The target is a SnoaL-like domain-containing protein from Mycobacteriaceae.

Target sequence: MTGLWSGRYRAEDVVSGDFVGHWPTRDVHGPAELQAVIDDVRRTFRDLQFVIDVGPLHDGDLVAGRWIGTGATRDGPVRYTGNDIIRIANGAIVEYWNGAARA

Starting nanobody, numbered sequentially along the chain: QVQLVQSGGGLVQAGGSLRLSCAASVRIYNLLGMGWYRQAPGKQRELVADILLTGTTRYADSGKGRFTISRDNAKNTVYLQMNRLKPEDTAVYYCHADFIFSEEPEAWGQGTQVTVSS

Predicted complex (target, then binder):
Amino acid sequence: MTGLWSGRYRAEDVVSGDFVGHWPTRDVHGPAELQAVIDDVRRTFRDLQFVIDVGPLHDGDLVAGRWIGTGATRDGPVRYTGNDIIRIANGAIVEYWNGAARA
Amino acid sequence: QVQLVQSGGGLVQAGGSLRLSCAASVRIYNLLGMGWYRQAPGKQRELVADILLTGTTRYADSGKGRFTISRDNAKNTVYLQMNRLKPEDTAVYYCHADFIFSEEPEAWGQGTQVTVSS
């Protein structure tokens, strides 16, 4: 999902209408809720950079990867790691499992 | 790593047409969008057109109505059909791809010169 945070794409152009995203604390349903998450990430973090640590890996309709992300907030620099799993079906992202954690 | 290989381009008279091709070297499992940017001398690289994972197409105003982007998923290839070309379309055209996961923010083709003479 690292490419999605670039802001070059609207959620509705890349995910399905029945999209479900699984964050550790809540699920995100559909393109509109995902767009709100993207907007929040882009408002909160500046200078987001990602390095792919493992992957991308694929098996059937699943794509997975581990990333290291860096950026800045109002409170200074931050570092995250993440393990993402994404299901792609019928030319769209239909499901996403977010495994991001602050390092 | 995905390699983007471009073909097409060249010299054409104003009003003419060209078709650019860009092929990915391997199957694309993690593509978010693929398309074309261009850069004229002394100018910034600008989006021309792209096609997204869902098949949605986007066009810059400068080529809207004259340019058509299409994708052949079986060949991992996108095409830019450019009609009614103008001298202002003269630039180096770069194929571009974004990925769901990317070590680099994006991948770029080698570039192809398009020259539109009056």

All structures and outcomes here are computed predictions, and none has been tested by experiment.

The first mutant is L32→G/T56→S. Binder L32, in CDR1, rests against target G3, Y9 and V14, while T56, in CDR2, touches target D13. Where these substitutions are made, predicted affinity slips, and the starting design remains the baseline. The mutant cannot be placed reliably on the target. Glycine may leave the space beside target Y9 unfilled, but its effect cannot be separated from that of the serine.

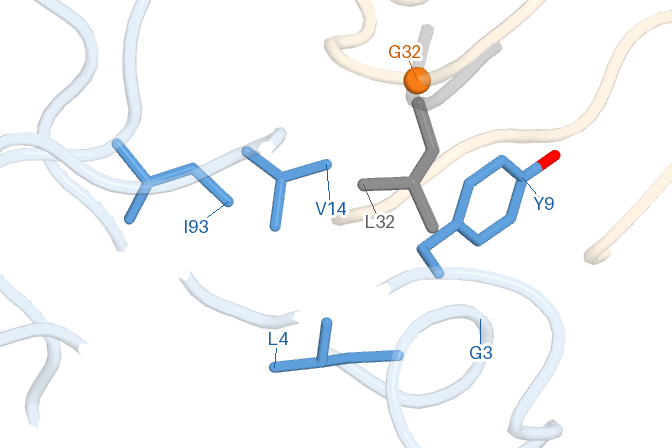
L32→G laid onto the starting pose, with the old side chain in gray, the new residue in orange, and target G3, L4, Y9, V14 and I93 in blue. Each close-up shows one of several predicted models, with close polar atoms joined by dashes; the description keeps to bonds found in a majority of the models.

G33→N adds a side chain to a CDR1 residue that only grazes target Y9. Relative to the baseline, computed affinity decreases. No dependable binding geometry emerges, although one possibility is that this position has too little room for asparagine.

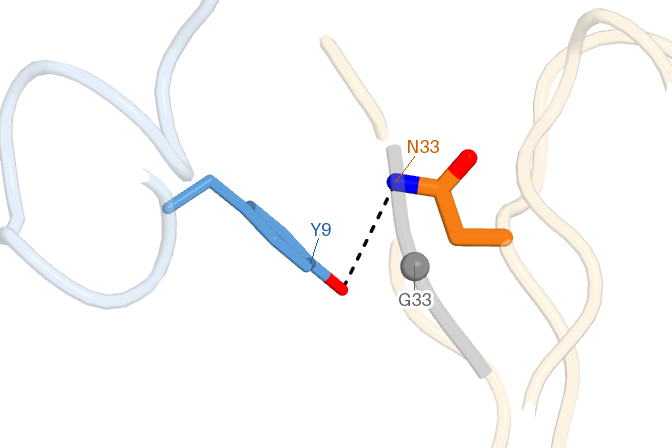
G33→N beside target Y9.

N30→D puts a negative charge on a CDR1 residue in faint contact with target P56 and V63. In the prediction, it appears to impair binding. The mutant's placement is uncertain, and the marginal contacts of the asparagine do not explain the loss.

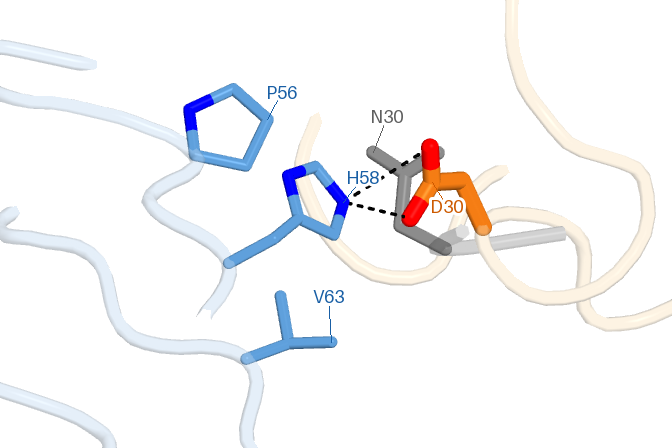
N30→D near target P56, H58 and V63.

Y29→W/F101→L alters two aromatic residues. Binder Y29 touches target H58, and F101, in CDR3, lies in a largely nonpolar patch formed by target I52, P56, V63, A64, G65, D84 and I86. The predicted result is poorer binding. There is no trustworthy structure to inspect. Leucine may cover the patch less fully than a ring does, but the tryptophan could also be responsible.

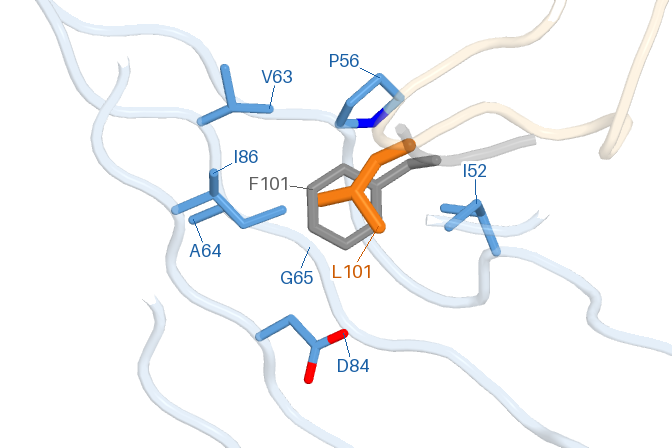
F101→L among target I52, P56, V63, A64, G65, D84 and I86.

T54→K/E103→R introduces two positive side chains. In CDR2, T54 hydrogen-bonds to the backbone of target D13 and touches target V14; in CDR3, E103 leans on target I52. The pair is expected to strengthen the complex greatly, and it becomes the baseline.

Binder K54 now hydrogen-bonds to the backbone of target E12 and V15, forms a main-chain bond with target D13, and extends its packing to target V15 and A92. Binder R103 keeps the contact with target I52 and bonds to the target backbone at I52 and G55. Elsewhere, binder Y29 shifts from target H58 to G91. Long side chains that donate hydrogen bonds can reach exposed carbonyls, such as those where the target's E12–V14 helix ends. This plausibly explains the gain, though neither substitution can be credited alone.

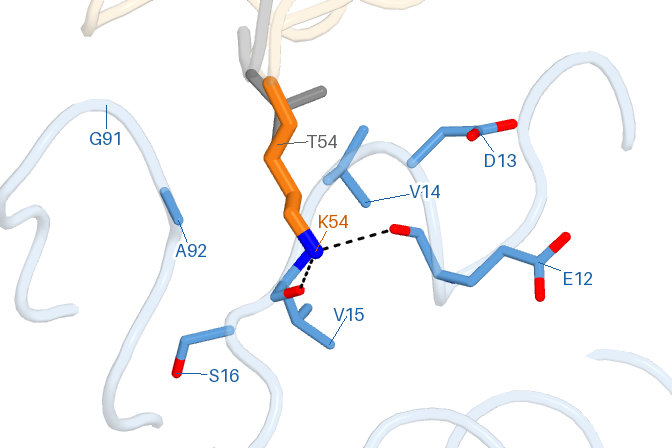
T54→K with target E12, D13, V14, V15 and A92.

Y29→D replaces the CDR1 ring now lying against target G91 with a short acid. Predicted binding afterward is about the same, so the baseline keeps its tyrosine. The aspartate finds no lasting partner, which suggests that the ring's contact contributes little.

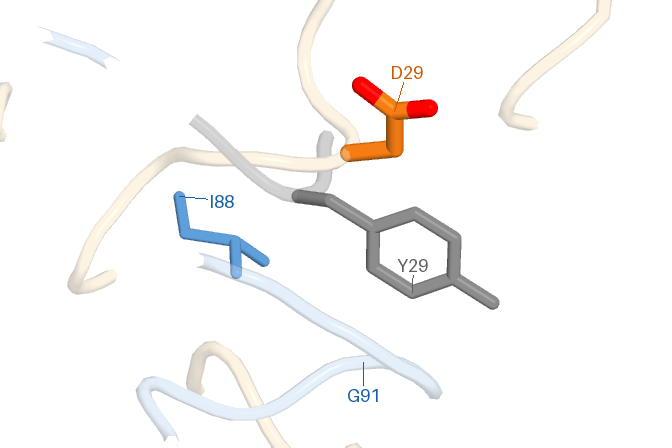
Y29→D near target I88 and G91.

N30→Y/L52→A enlarges one side chain and trims another. Binder N30 skims target H58 and I88, and L52, in CDR2, sits against target Y9 and D13. With both substitutions made, modelled affinity climbs, and the pair is carried forward. Binder Y30 packs against target P56 and V63, while binder A52 retains both of the leucine's partners. Binder Y37 also gains a hydrogen bond to target R8, and binder D50 meets target Y9. The benefit may come from the added ring, from a closer fit around the smaller alanine, or from both.

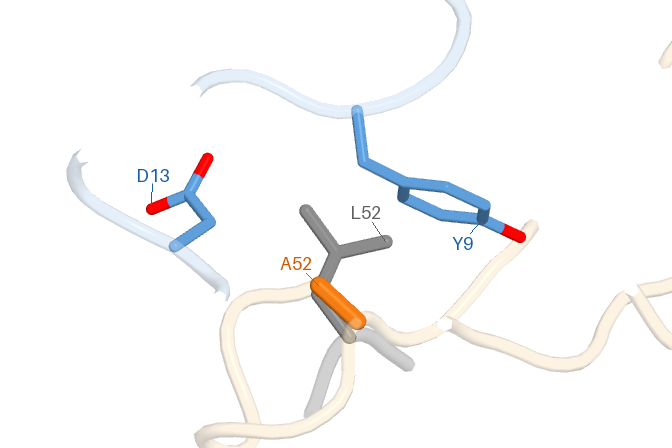
L52→A beside target Y9 and D13.

A52→P constrains the backbone where the new alanine meets target Y9 and D13. Computed affinity is roughly maintained, and alanine stays. Proline touches the same residues. Binder T56 loses its hold on target D13 while binder L53 regains contact with target I93, changes that may offset each other.

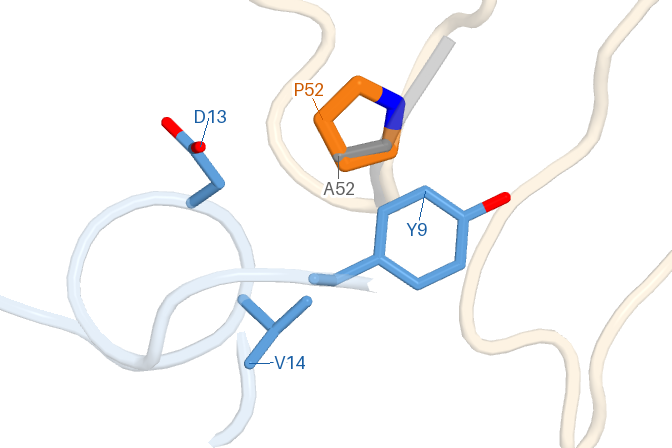
A52→P with target Y9, D13 and V14.

F99→V shrinks a CDR3 residue that scarcely reaches target T2 and G3. It appears to improve predicted binding, making this mutant the baseline. Valine itself only brushes target M1, so its direct contacts do not explain the gain. The loops may settle differently around it: binder Y29 moves to target I88, and binder Y30 trades target P56 for H58 and a hydrogen bond to the backbone of target G60.

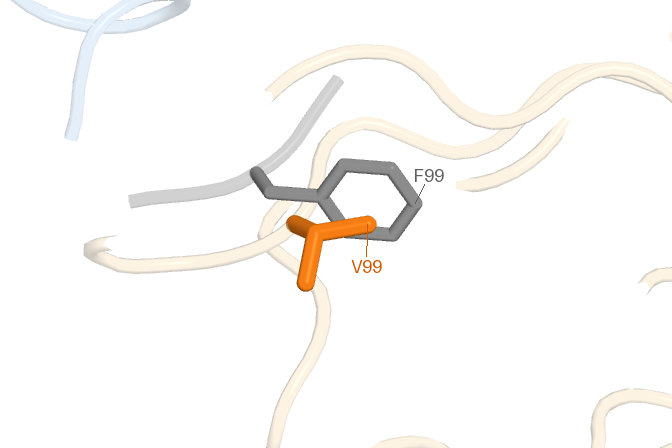
F99→V, with no target residue close enough to be drawn.

L53→A shortens a CDR2 side chain nestled among target V14, G91, A92 and I93. The computed result is poorer binding, and leucine is retained. Alanine reaches only target V14, so the likely cost is the lost packing across target G91 to I93.

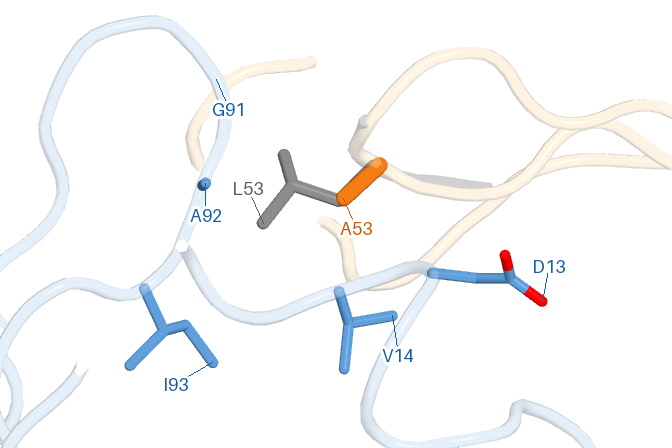
L53→A with target D13, V14, G91, A92 and I93.

L53→H/V99→L changes that same leucine along with the valine that lightly touches target M1. These substitutions are expected to weaken the complex. Histidine contacts target V14, I88 and A92 but misses G91 and I93, while binder L99 forms a main-chain hydrogen bond with target M1. A polar, rigid ring may suit this nonpolar surface less well than leucine, though added bulk at binder position 99 could also matter.

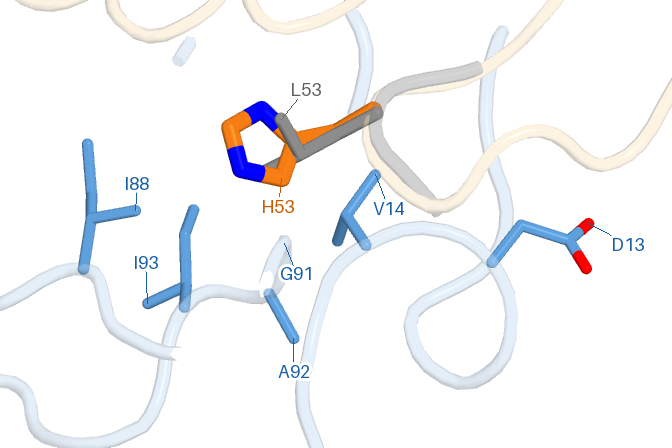
L53→H among target V14, I88, G91, A92 and I93.

F101→W enlarges the CDR3 ring that lies against target M1, P56, V63, A64, G65, D84 and I86. Modelled binding after the substitution is much the same, and phenylalanine remains. Tryptophan reaches target I52, W67 and Y96 but gives up target I86. The patch seems to accept either aromatic side chain, with no clear reward for the wider reach.

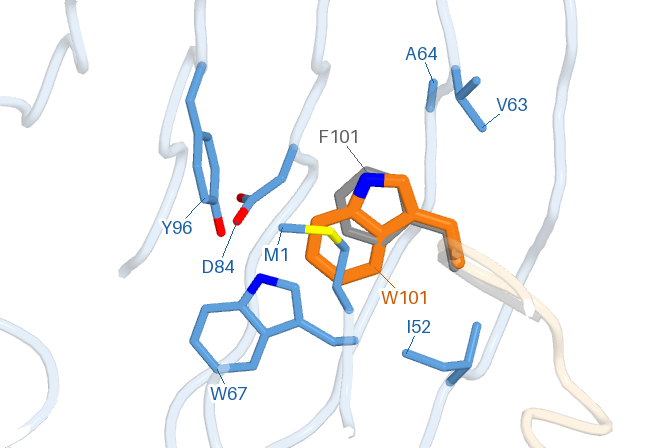
F101→W among target M1, I52, V63, A64, W67, D84 and Y96.

In L32→W/E106→R, the original leucine contacts target M1, G3, L4, Y9 and V14, and the CDR3 glutamate forms a salt bridge with target R8. Where both are replaced, predicted affinity falls. Tryptophan keeps the leucine's partners and adds target I93, but binder R106 brings a positive charge close to target R8, and binder R58 loses its bond to that residue's backbone. Turning attraction into repulsion is a likely cause, although the bulky tryptophan cannot be excluded.

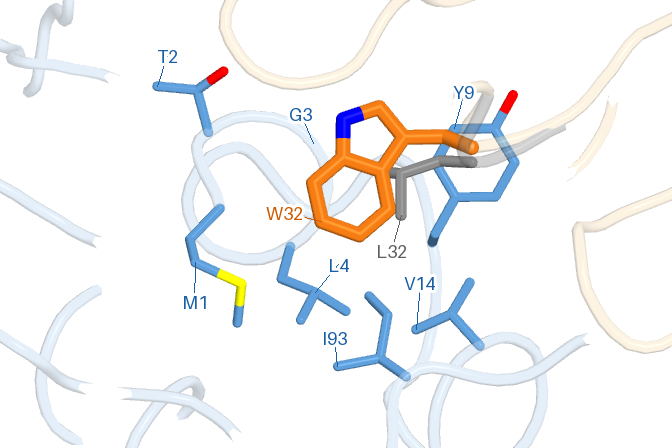
L32→W surrounded by target M1, G3, L4, Y9, V14 and I93.

D50→Y/R58→Q removes two charges from CDR2. Binder D50 makes only glancing contact with target Y9, and binder R58 hydrogen-bonds to the backbone of target R8. Against the baseline, computed affinity decreases. The tyrosine packs against target Y9 and hydrogen-bonds to it, whereas the glutamine has no stable contact. Binder D98 also exchanges its bond to the backbone of target G3 for one to target Y9. The large ring may disturb this polar cluster, though the glutamine could share the blame.

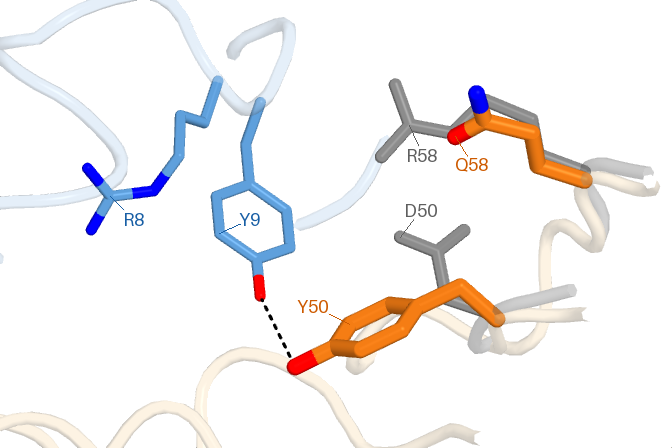
D50→Y/R58→Q beside target R8 and Y9.

L53→M/S102→D replaces the leucine on target V14, G91, A92 and I93, together with a CDR3 serine touching target P56. It appears to have little effect on predicted binding, and the baseline stands. Methionine keeps all the leucine's partners and adds target I88, while the aspartate still meets target P56. A flexible nonpolar chain probably covers this surface in a way that alanine and histidine do not.

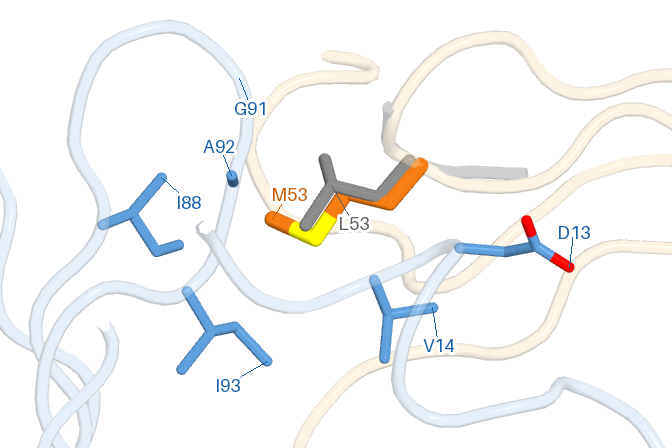
L53→M among target V14, I88, G91, A92 and I93.

Y29→D/Y30→D turns two CDR1 rings into acids. Binder Y29 rests on target I88, and binder Y30 contacts target H58 and V63 and bonds to the backbone of target G60. On balance, modelled binding is essentially unaffected, and both tyrosines stay. Each aspartate merely grazes target I88. The rings thus seem dispensable in this baseline, and the contacts do not explain why aspartate at position 30 is tolerated here but not in the starting design.

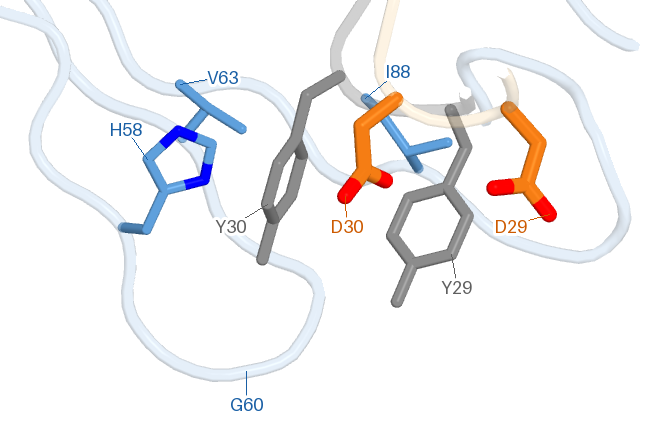
Y29→D/Y30→D near target H58, G60, V63 and I88.

L32→D places an acid where leucine meets target M1, G3, L4, Y9 and V14. This is expected to leave the strength of the complex about unchanged, so leucine is kept. Aspartate loses target L4 and V14 but hydrogen-bonds to the backbone of target M1, T2 and G3. A carboxylate suits the free amide groups at the start of a helix, and these bonds may repay the lost packing.

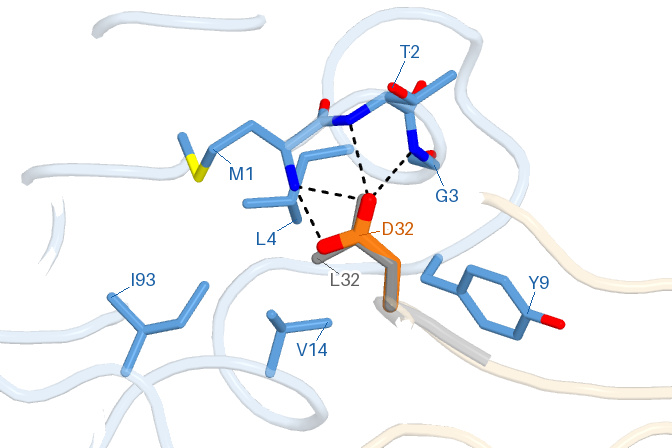
L32→D with target M1, T2, G3, L4, Y9 and V14.

R58→M substitutes a neutral chain for the CDR2 arginine bonded to the backbone of target R8. Predicted binding afterward is about the same, and arginine remains. Methionine makes no persistent contact, while binder D50 settles against target Y9. The arginine's bond therefore seems unimportant, which points toward the tyrosine as the likelier problem in D50→Y/R58→Q.

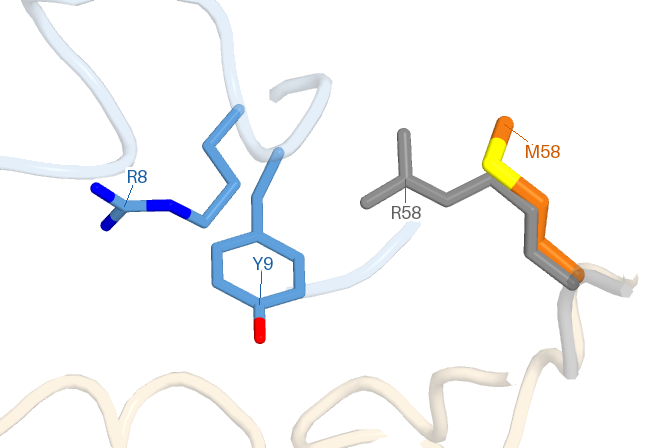
R58→M near target R8 and Y9.

The best design overall carries N30→Y/L52→A/T54→K/F99→V/E103→R and is predicted to bind far better than the starting nanobody, with a confidently modelled interface.

Final sequence: QVQLVQSGGGLVQAGGSLRLSCAASVRIYYLLGMGWYRQAPGKQRELVADIALKGTTRYADSGKGRFTISRDNAKNTVYLQMNRLKPEDTAVYYCHADVIFSREPEAWGQGTQVTVSS

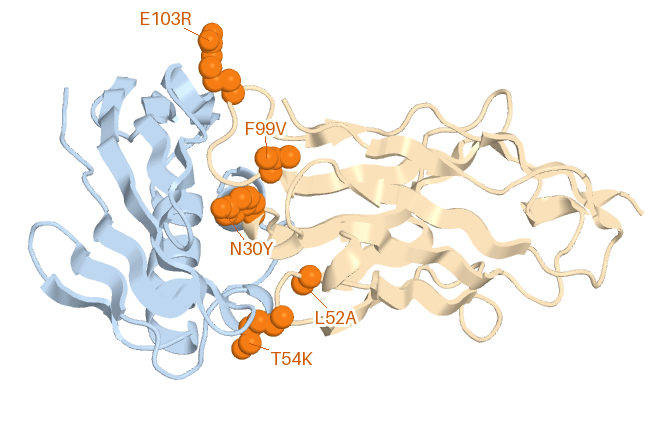
The final complex, with the target in pale blue, the binder in pale orange, and the side chains that differ from the start as orange spheres.

Against this target, the predictions favor long, positive hydrogen-bond donors at binder positions 54 and 103, which together give the largest gain; K54 engages the target backbone from E12 to V15, and R103 lies along target I52 and D53. They also favor a sizeable aliphatic side chain, leucine or methionine, at binder position 53 to cover target V14 and G91 to I93, and an aromatic ring at binder position 101, beside I100, on the patch around target V63. The binder acids D98 and E106 pair with target R8 and appear worth keeping.

Smaller residues are favored at binder position 99, as valine, and at 52, where alanine arrives together with Y30 and proline does equally well. Position 32 accepts either leucine packing or aspartate hydrogen bonds, and positions 29, 30 and 58 are tolerant in the final design. The predictions disfavor alanine at 53, asparagine at 33 and, in the starting design, aspartate at 30. Less certainly, because each comes with a second substitution, they also disfavor glycine or tryptophan at 32, tyrosine at 50, histidine at 53, leucine at 101, and a positive charge at 106 facing target R8.